# An antibody Fv against a Vibrio DUF3283 protein

An arginine stood out at this site on the target, a DUF3283 family protein from Vibrio. It lay on a helix, between an acidic, proline-containing loop and a patch of hydrophobic side chains. Every structure and binding effect described here was computed by a structure prediction model, and none was measured.

Target sequence: MSINLSTLPAKDKNKIELDKQASFLVWKLREAKASPEEITRSADKIQDPDERSMFLESIAKYKRIMGLG

Starting Fv: VH: QVQLVQSGAEVKKPGSSVKVSCKASGYNPDIPVINWVRQAPGQGLEWMGRIFISLGFVDYNGKFKGRVTITADKSTSTAYMELSSLRSEDTAVYYCARIYESLNAIAYWGQGTLVTVSS VL: DIVMTQTPLSLPVTPGEPASISCRSSKSLLKSNGIHALYWYLQKPGQSPQLLIYQASNRASGVPDRFSGSGSGTDFTLKISRVEAEDVGVYYCAQSLELPYTFGGGTKVEIK

Folding the sequences together gives this model.
């Protein structure tokens, strides 16, 4: 069951979206459908330093969860 | 409780390089971001960059472009800042500092490392 | 780069009296999520900086309630309702809205 983002405060929506993007990118890395350079490219597009941190922390989290270290 | 312990003071000649280490220790094993901030004697604070230790991703202050390299060793929870082509105006105390993400602020600072550049 | 301007540069105070420090940014620090990316630090003599106020108005853990932060947009104020001897040092405002992070020039608070 997915969370309905339209009912959350804006800060919670951004965090959930960044977490989803990170999860999907790490899944692609595990499946060899993306390269590690895609992490850098995705992070460079995020201008807000706090949001970039949230994204990168989620990337690290999902790499641990999915066995990529 | 998290501690950031830095390498000792250094005296360097102009034109050389210095590499300062910052080791995270204490209870919390997740140290995702280490910032580097310097302070010249009697002066204010200047942000140099930050590294995401687990990923090696670095944000640099463009002022130092080409002279600063920030790296990390994930296995030892240690970050490094190397400043090359040293000049006398690089004489400063160099701090590493951890962001506490719930505050979105630099909240845990190392003890500082004095780097003196003199001929 | 966002320029952070602090006034005054030096603030001699009598113990027990109030103190007020101004910080102005060259750009609004209000984020789209309603949070102000403005922070206050104190560097006591011989020590590393310590966080006092985060997100313009919230006291960090362990910071006495005589410290308060206020302001919005480009204009921010740190107040100390009754200065104590342990409050001496250099106060810095800082922004985290965008990289590079930048600091104000500092305000030296000292007992006269």

Numbering is sequential along each chain. H: and L: mark the binder's heavy and light chains, and unprefixed residues belong to the target.

At the start, that arginine, Arg52, formed a salt bridge with H:Asp59. In CDR-H2, H:Phe52, H:Leu55 and H:Phe57 gathered around Leu56, while H:Arg50 hydrogen-bonded to Ser53 and the Pro49 backbone. L:Leu99 and L:Tyr101 rested against Pro49, and L:Lys31 paired with Asp48 and Asp50. Each variant was built on and compared with the template, the best design up to that point.

## The CDR-H2 tip and CDR-H3

H:L55I + H:N104T + L:S96F was predicted to come out ahead of the starting template. H:Asn104 had made no stable contact, whereas H:Thr104 sat against Asp50 and hydrogen-bonded to it. H:Ile55 kept the leucine's contacts with Leu56 and Ile59, L:Phe96 only grazed Pro49 as the serine had, and H:Pro32 eased away from Glu57. The new hydrogen bond was a plausible source of the gain, though no mutation was isolated. All three entered the template.

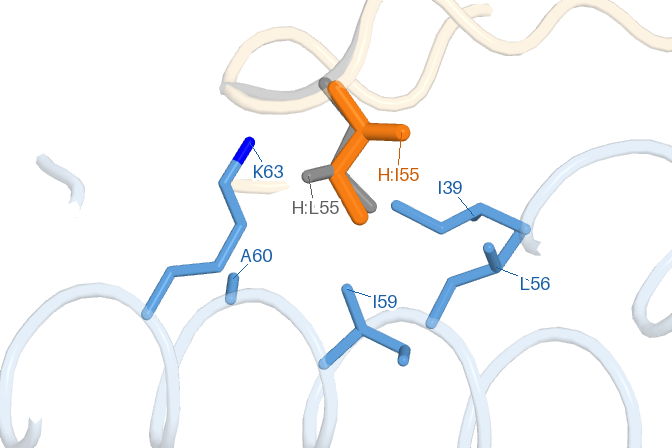
H:L55I near Leu56, Ile59 and Ala60, with the old side chain gray, the new one orange and target residues blue. Each close-up shows one of several predicted models, with close polar atoms joined by dashes; the text goes by what most predictions agree on, which may be fewer bonds.

Variant H:P29G + H:I55L + H:T104N, scored against the target, gave a large loss in predicted affinity. The model could not place it reliably. The reversions removed the threonine that bonded to Asp50 and the isoleucine beside Leu56 and Ile59. Since the starting design had docked with both original residues, glycine may also have contributed by loosening CDR-H1, although H:Pro29 had no lasting target contact. The template was kept.

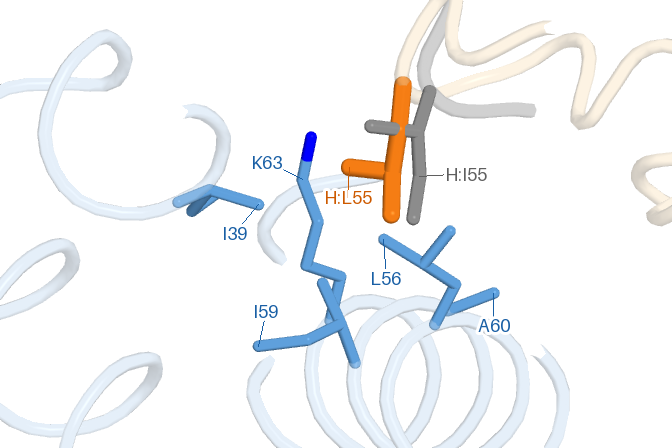
H:I55L with Leu56, Ile59 and Ala60.

## The helical face around Arg52

Scoring H:F52V + H:F57L suggested much poorer binding, with no dependable docking. H:Phe52 had covered Ser53 and Leu56, and H:Phe57 had spanned Thr40, Ala43, Asp44, Arg52 and Leu56. Valine and leucine are hydrophobic too, but probably could not replace the broad faces of the rings. The pair was discarded.

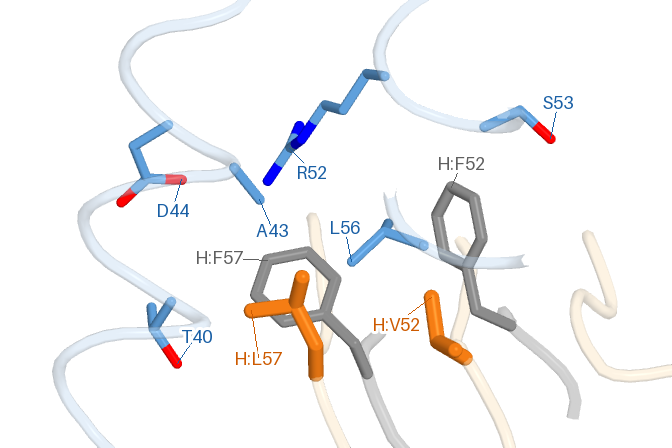
H:F52V + H:F57L with Thr40, Ala43, Asp44, Arg52, Ser53 and Leu56.

If tested, H:D59H + H:T104I + L:Y101W would be expected to fall far behind the template. Its position on the target was unresolved. Histidine lacked the negative charge that had paired with Arg52, isoleucine lacked the hydroxyl suited to Asp50, and tryptophan added bulk where tyrosine had met Pro49. Any of these could have mattered, and none was retained.

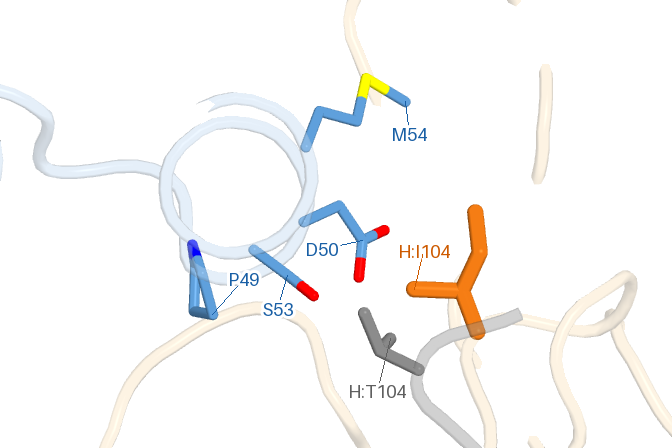
H:T104I, overlaid on the template's pose, with Pro49, Asp50 and Ser53.

For H:D59Y + L:G34W, the computed result was a large loss in affinity. No trustworthy complex emerged. The salt bridge to Arg52 was again given up, this time for a neutral ring. L:Gly34 had no regular target contact, but tryptophan could have distorted CDR-L1, so the missing charge was only one candidate cause. The template stayed unchanged.

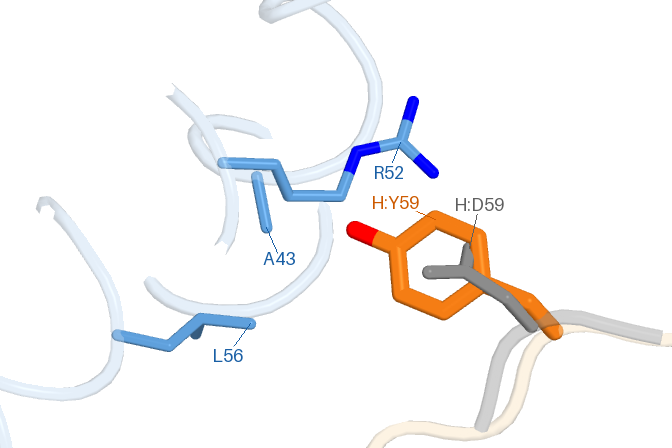
H:D59Y, overlaid on the template's pose, with Ala43, Arg52 and Leu56.

Scoring H:R50V + L:F96R + L:L97F pointed to poorer binding. Valine lost the hydrogen bond from H:Arg50 to the Pro49 backbone and offered no stable replacement. L:Arg96, in place of a ring that skimmed Pro49, formed a salt bridge with Asp50, while L:Phe97 stayed as marginal as the leucine.

The Fv also shifted, bringing H:Asp30 against Arg64, H:Ser54 into a backbone hydrogen bond with Lys63, and H:Ile55 onto Ile39. H:Thr104 lost its bond to Asp50. The new contacts apparently did not make up for the old ones, and the variant was dropped.

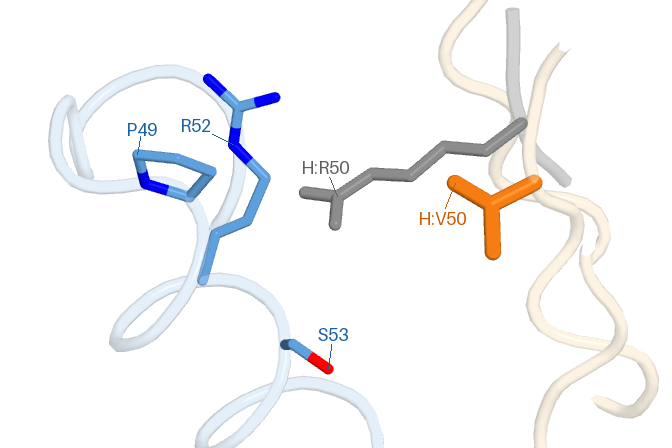
H:R50V with Pro49, Arg52 and Ser53.

H:P32Q + H:D59E was predicted to trail the template. H:Glu59 preserved the salt bridge and also lay against Arg52. H:Gln32 reached Ala60, where proline had only brushed Glu57, and H:Val33 gained contact with Glu57, but H:Ile55 left Ile59. The contacts did not clearly explain the decline, although a longer acid or the loss of a rigid proline might have disturbed the fit. Neither mutation was kept.

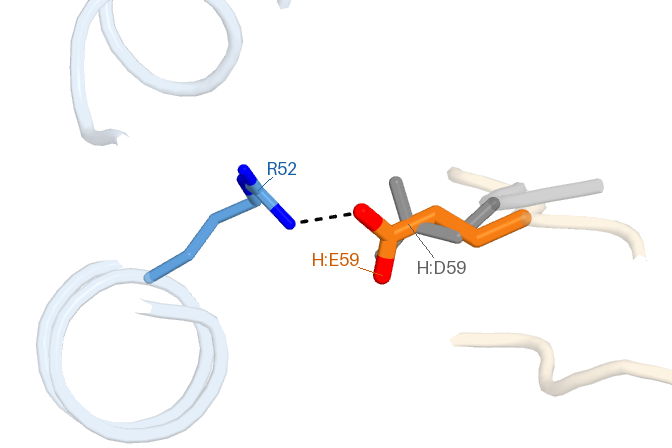
H:D59E beside Arg52.

## The surfaces of Leu56 and Pro49

Variant H:F52I + L:Y101R showed a steep drop in modelled affinity. It had no convincing placement. Isoleucine removed the flat ring over Ser53 and Leu56, and arginine put a charge where tyrosine had met the nonpolar ring of Pro49. Both were plausible liabilities, and the template stood.

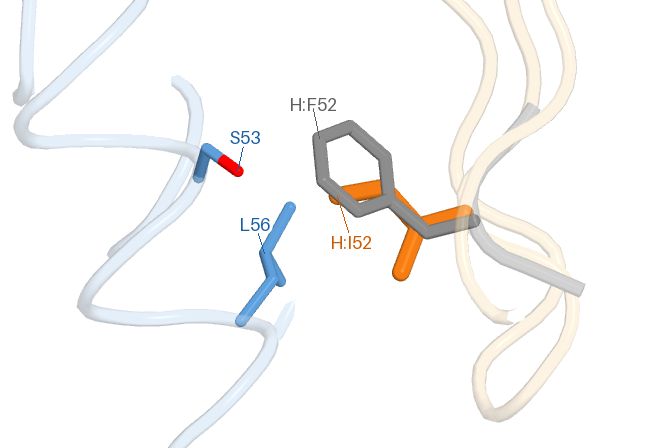
H:F52I, overlaid on the template's pose, with Ser53 and Leu56.

Scoring H:I55L + H:T104G suggested far weaker binding, and the docking was uncertain. Glycine left no side chain to meet Asp50 and probably made CDR-H3 more flexible. Leucine had reached Leu56 and Ile59 in the starting design, which made the loss of threonine the likelier cause, without proving it. Both were set aside.

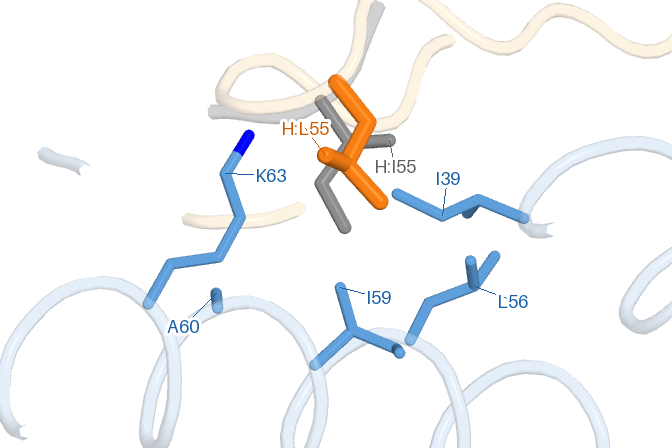
H:I55L, overlaid on the template's pose, with Leu56, Ile59 and Ala60.

H:D30S + H:F52N was expected to finish well behind the template. The model settled on no reliable arrangement. H:Asp30 had not held the target, so suspicion fell mainly on the exchange of H:Phe52 for a small polar amide, poorly suited to covering Leu56. The variant was not pursued.

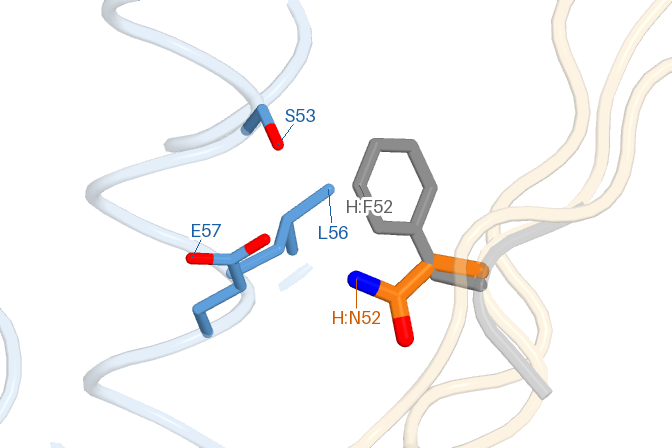
H:F52N, overlaid on the template's pose, with Ser53, Leu56 and Glu57.

## CDR-L3 and the acidic loop

Variant L:L97Y + L:E98R, scored against the target, brought a predicted gain in affinity. Both original residues had merely grazed Pro49. L:Arg98 now lay along Gln47 and hydrogen-bonded to it, while L:Tyr97 lightly touched Gln47, Asp48 and Pro49. Replacing an acid with a base probably also suited a loop carrying Asp48 and Asp50. Although H:Ile55 lost contact with Ile59, and H:Phe57 with Arg52, the pair joined the template.

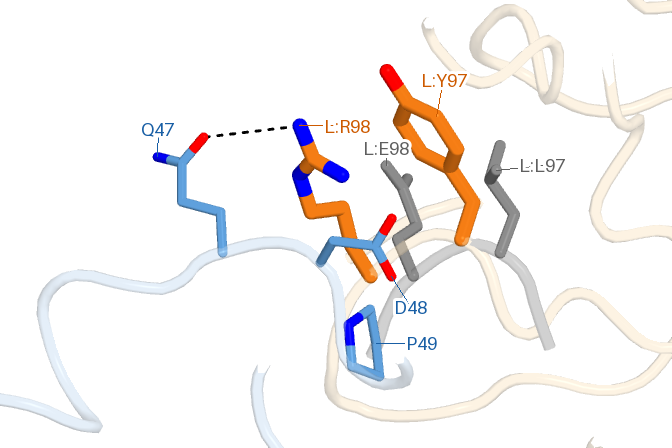
L:L97Y + L:E98R with Gln47, Asp48 and Pro49.

Scoring H:F57P + H:I99E + L:Y101R indicated much poorer binding, without a credible complex. Proline removed the ring lying across Ile39, Thr40, Ala43 and Leu56 and constrained the backbone. Arginine again replaced the tyrosine at Pro49. H:Ile99 had no stable target contact, but a charge there might have upset the Fv's own packing. None was carried forward.

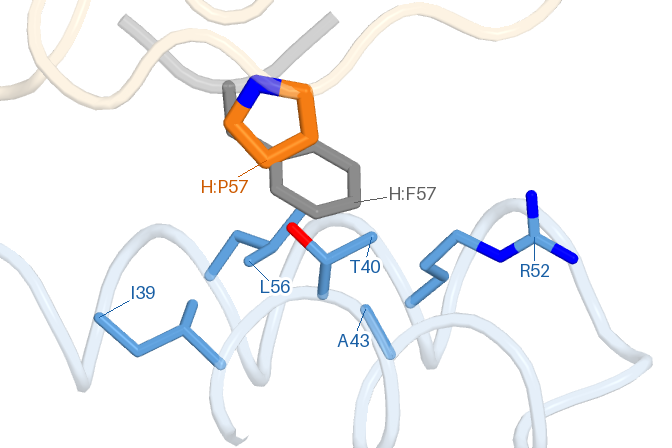
H:F57P with Ile39, Thr40, Ala43, Arg52 and Leu56.

H:I99V + L:L99I was predicted to come out about level with the template. Neither isoleucine nor valine at H:99 engaged the target consistently. L:Ile99 kept the leucine's contact with Pro49 but not with Arg52. These conservative hydrophobic exchanges seemed tolerated, but offered no reason to change the template.

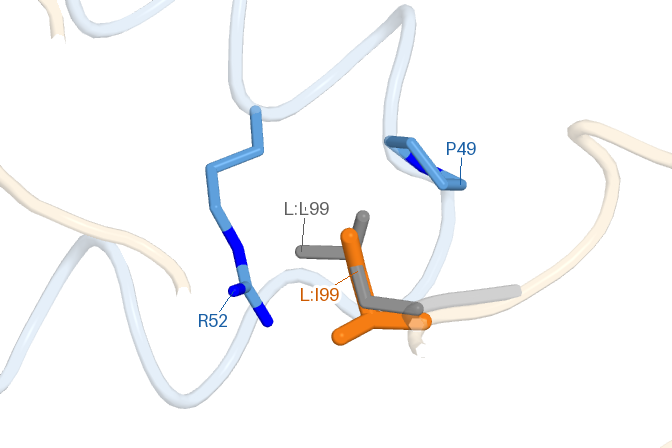
L:L99I with Pro49 and Arg52.

## The aromatic positions of CDR-H2

For H:F52W + H:S54R + H:I55M, the calculation gave a large loss in affinity. The Fv could not be positioned with confidence. H:Phe52 had fitted against Ser53, Leu56 and Glu57, H:Ile55 against Leu56 and Ala60, and H:Ser54 had just reached Ala60. Larger or longer side chains at all three may have crowded the helix, so aromatic character at H:52 was no guarantee. The template was retained.

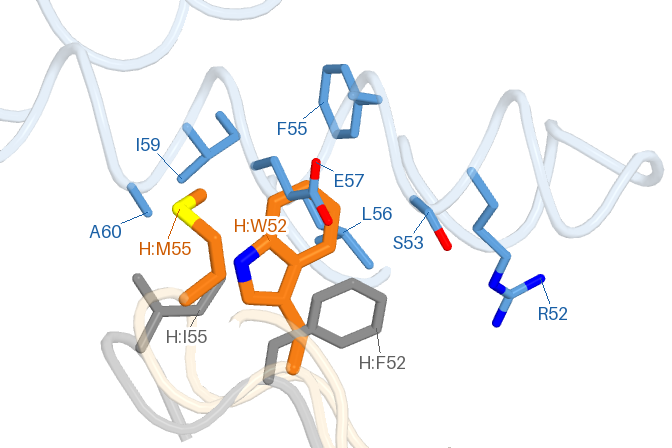
H:F52W + H:I55M, overlaid on the template's pose, with Ser53, Leu56, Glu57 and Ala60.

Scoring H:F57Y + L:Y101M suggested better binding. H:Tyr57 kept the ring's contacts with Thr40, Ala43 and Leu56, traded Ile39 for Arg52, and hydrogen-bonded to Asp44 and Arg52. A hydroxyl can both donate and accept, which suited this charged edge of the patch.

L:Met101 gave up the tyrosine's contact with Pro49, but L:Phe96 closed onto that proline. L:Asn33 reached Lys11, and H:Arg50 no longer sat close to the like charge of Arg52. The hydroxyl was the likeliest contributor, though it was not tested alone. Both mutations were adopted.

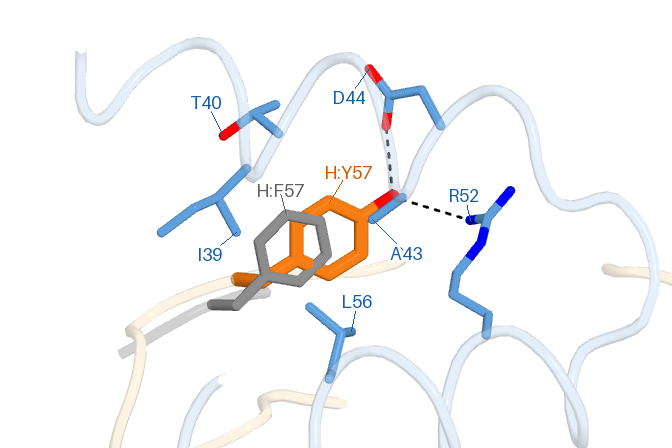
H:F57Y with Thr40, Ala43, Asp44, Arg52 and Leu56.

## The whole interface

That variant was the best overall, with a confidently modelled interface and far better predicted binding than the start. It carried H:L55I + H:F57Y + H:N104T + L:S96F + L:L97Y + L:E98R + L:Y101M.

Final Fv: VH: QVQLVQSGAEVKKPGSSVKVSCKASGYNPDIPVINWVRQAPGQGLEWMGRIFISIGYVDYNGKFKGRVTITADKSTSTAYMELSSLRSEDTAVYYCARIYESLTAIAYWGQGTLVTVSS VL: DIVMTQTPLSLPVTPGEPASISCRSSKSLLKSNGIHALYWYLQKPGQSPQLLIYQASNRASGVPDRFSGSGSGTDFTLKISRVEAEDVGVYYCAQFYRLPMTFGGGTKVEIK

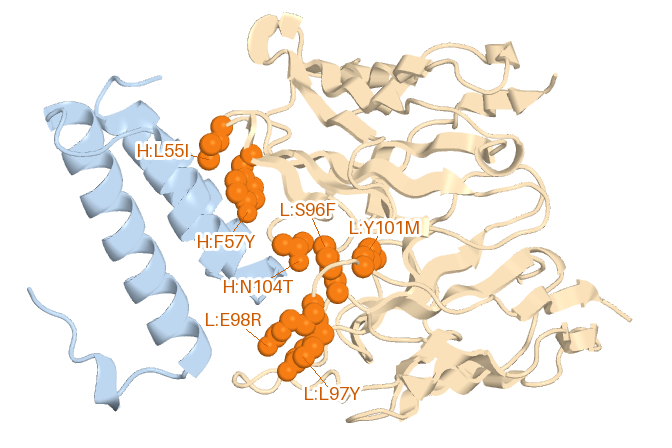
The final complex, with the target pale blue, the binder pale orange and side chains that differ from the start as orange spheres.

On the helical face, the predictions favored phenylalanine at H:52 and isoleucine at H:55 around Leu56, with tyrosine at H:57 to combine packing with hydrogen bonds to Asp44 and Arg52. They also favored a short acid at H:59 facing Arg52, and arginine at H:50 for Ser53 and the Pro49 backbone.

Around the acidic loop, the preferred design offered hydrogen-bond donors and positive charge: H:Thr104 for Asp50, L:Lys31 for Asp48 and Asp50, and L:Arg98 for Gln47. Pro49 took hydrophobic cover from L:Phe96 and a branched side chain at L:99, and did not require a ring at L:101.

Because mutations always came in groups, the warnings were inferences. The predictions argued against replacing H:Phe52, H:Asp59 or H:Thr104, removing H:Arg50 or the ring at H:57, crowding the CDR-H2 tip, and placing arginine at L:101 beside Pro49.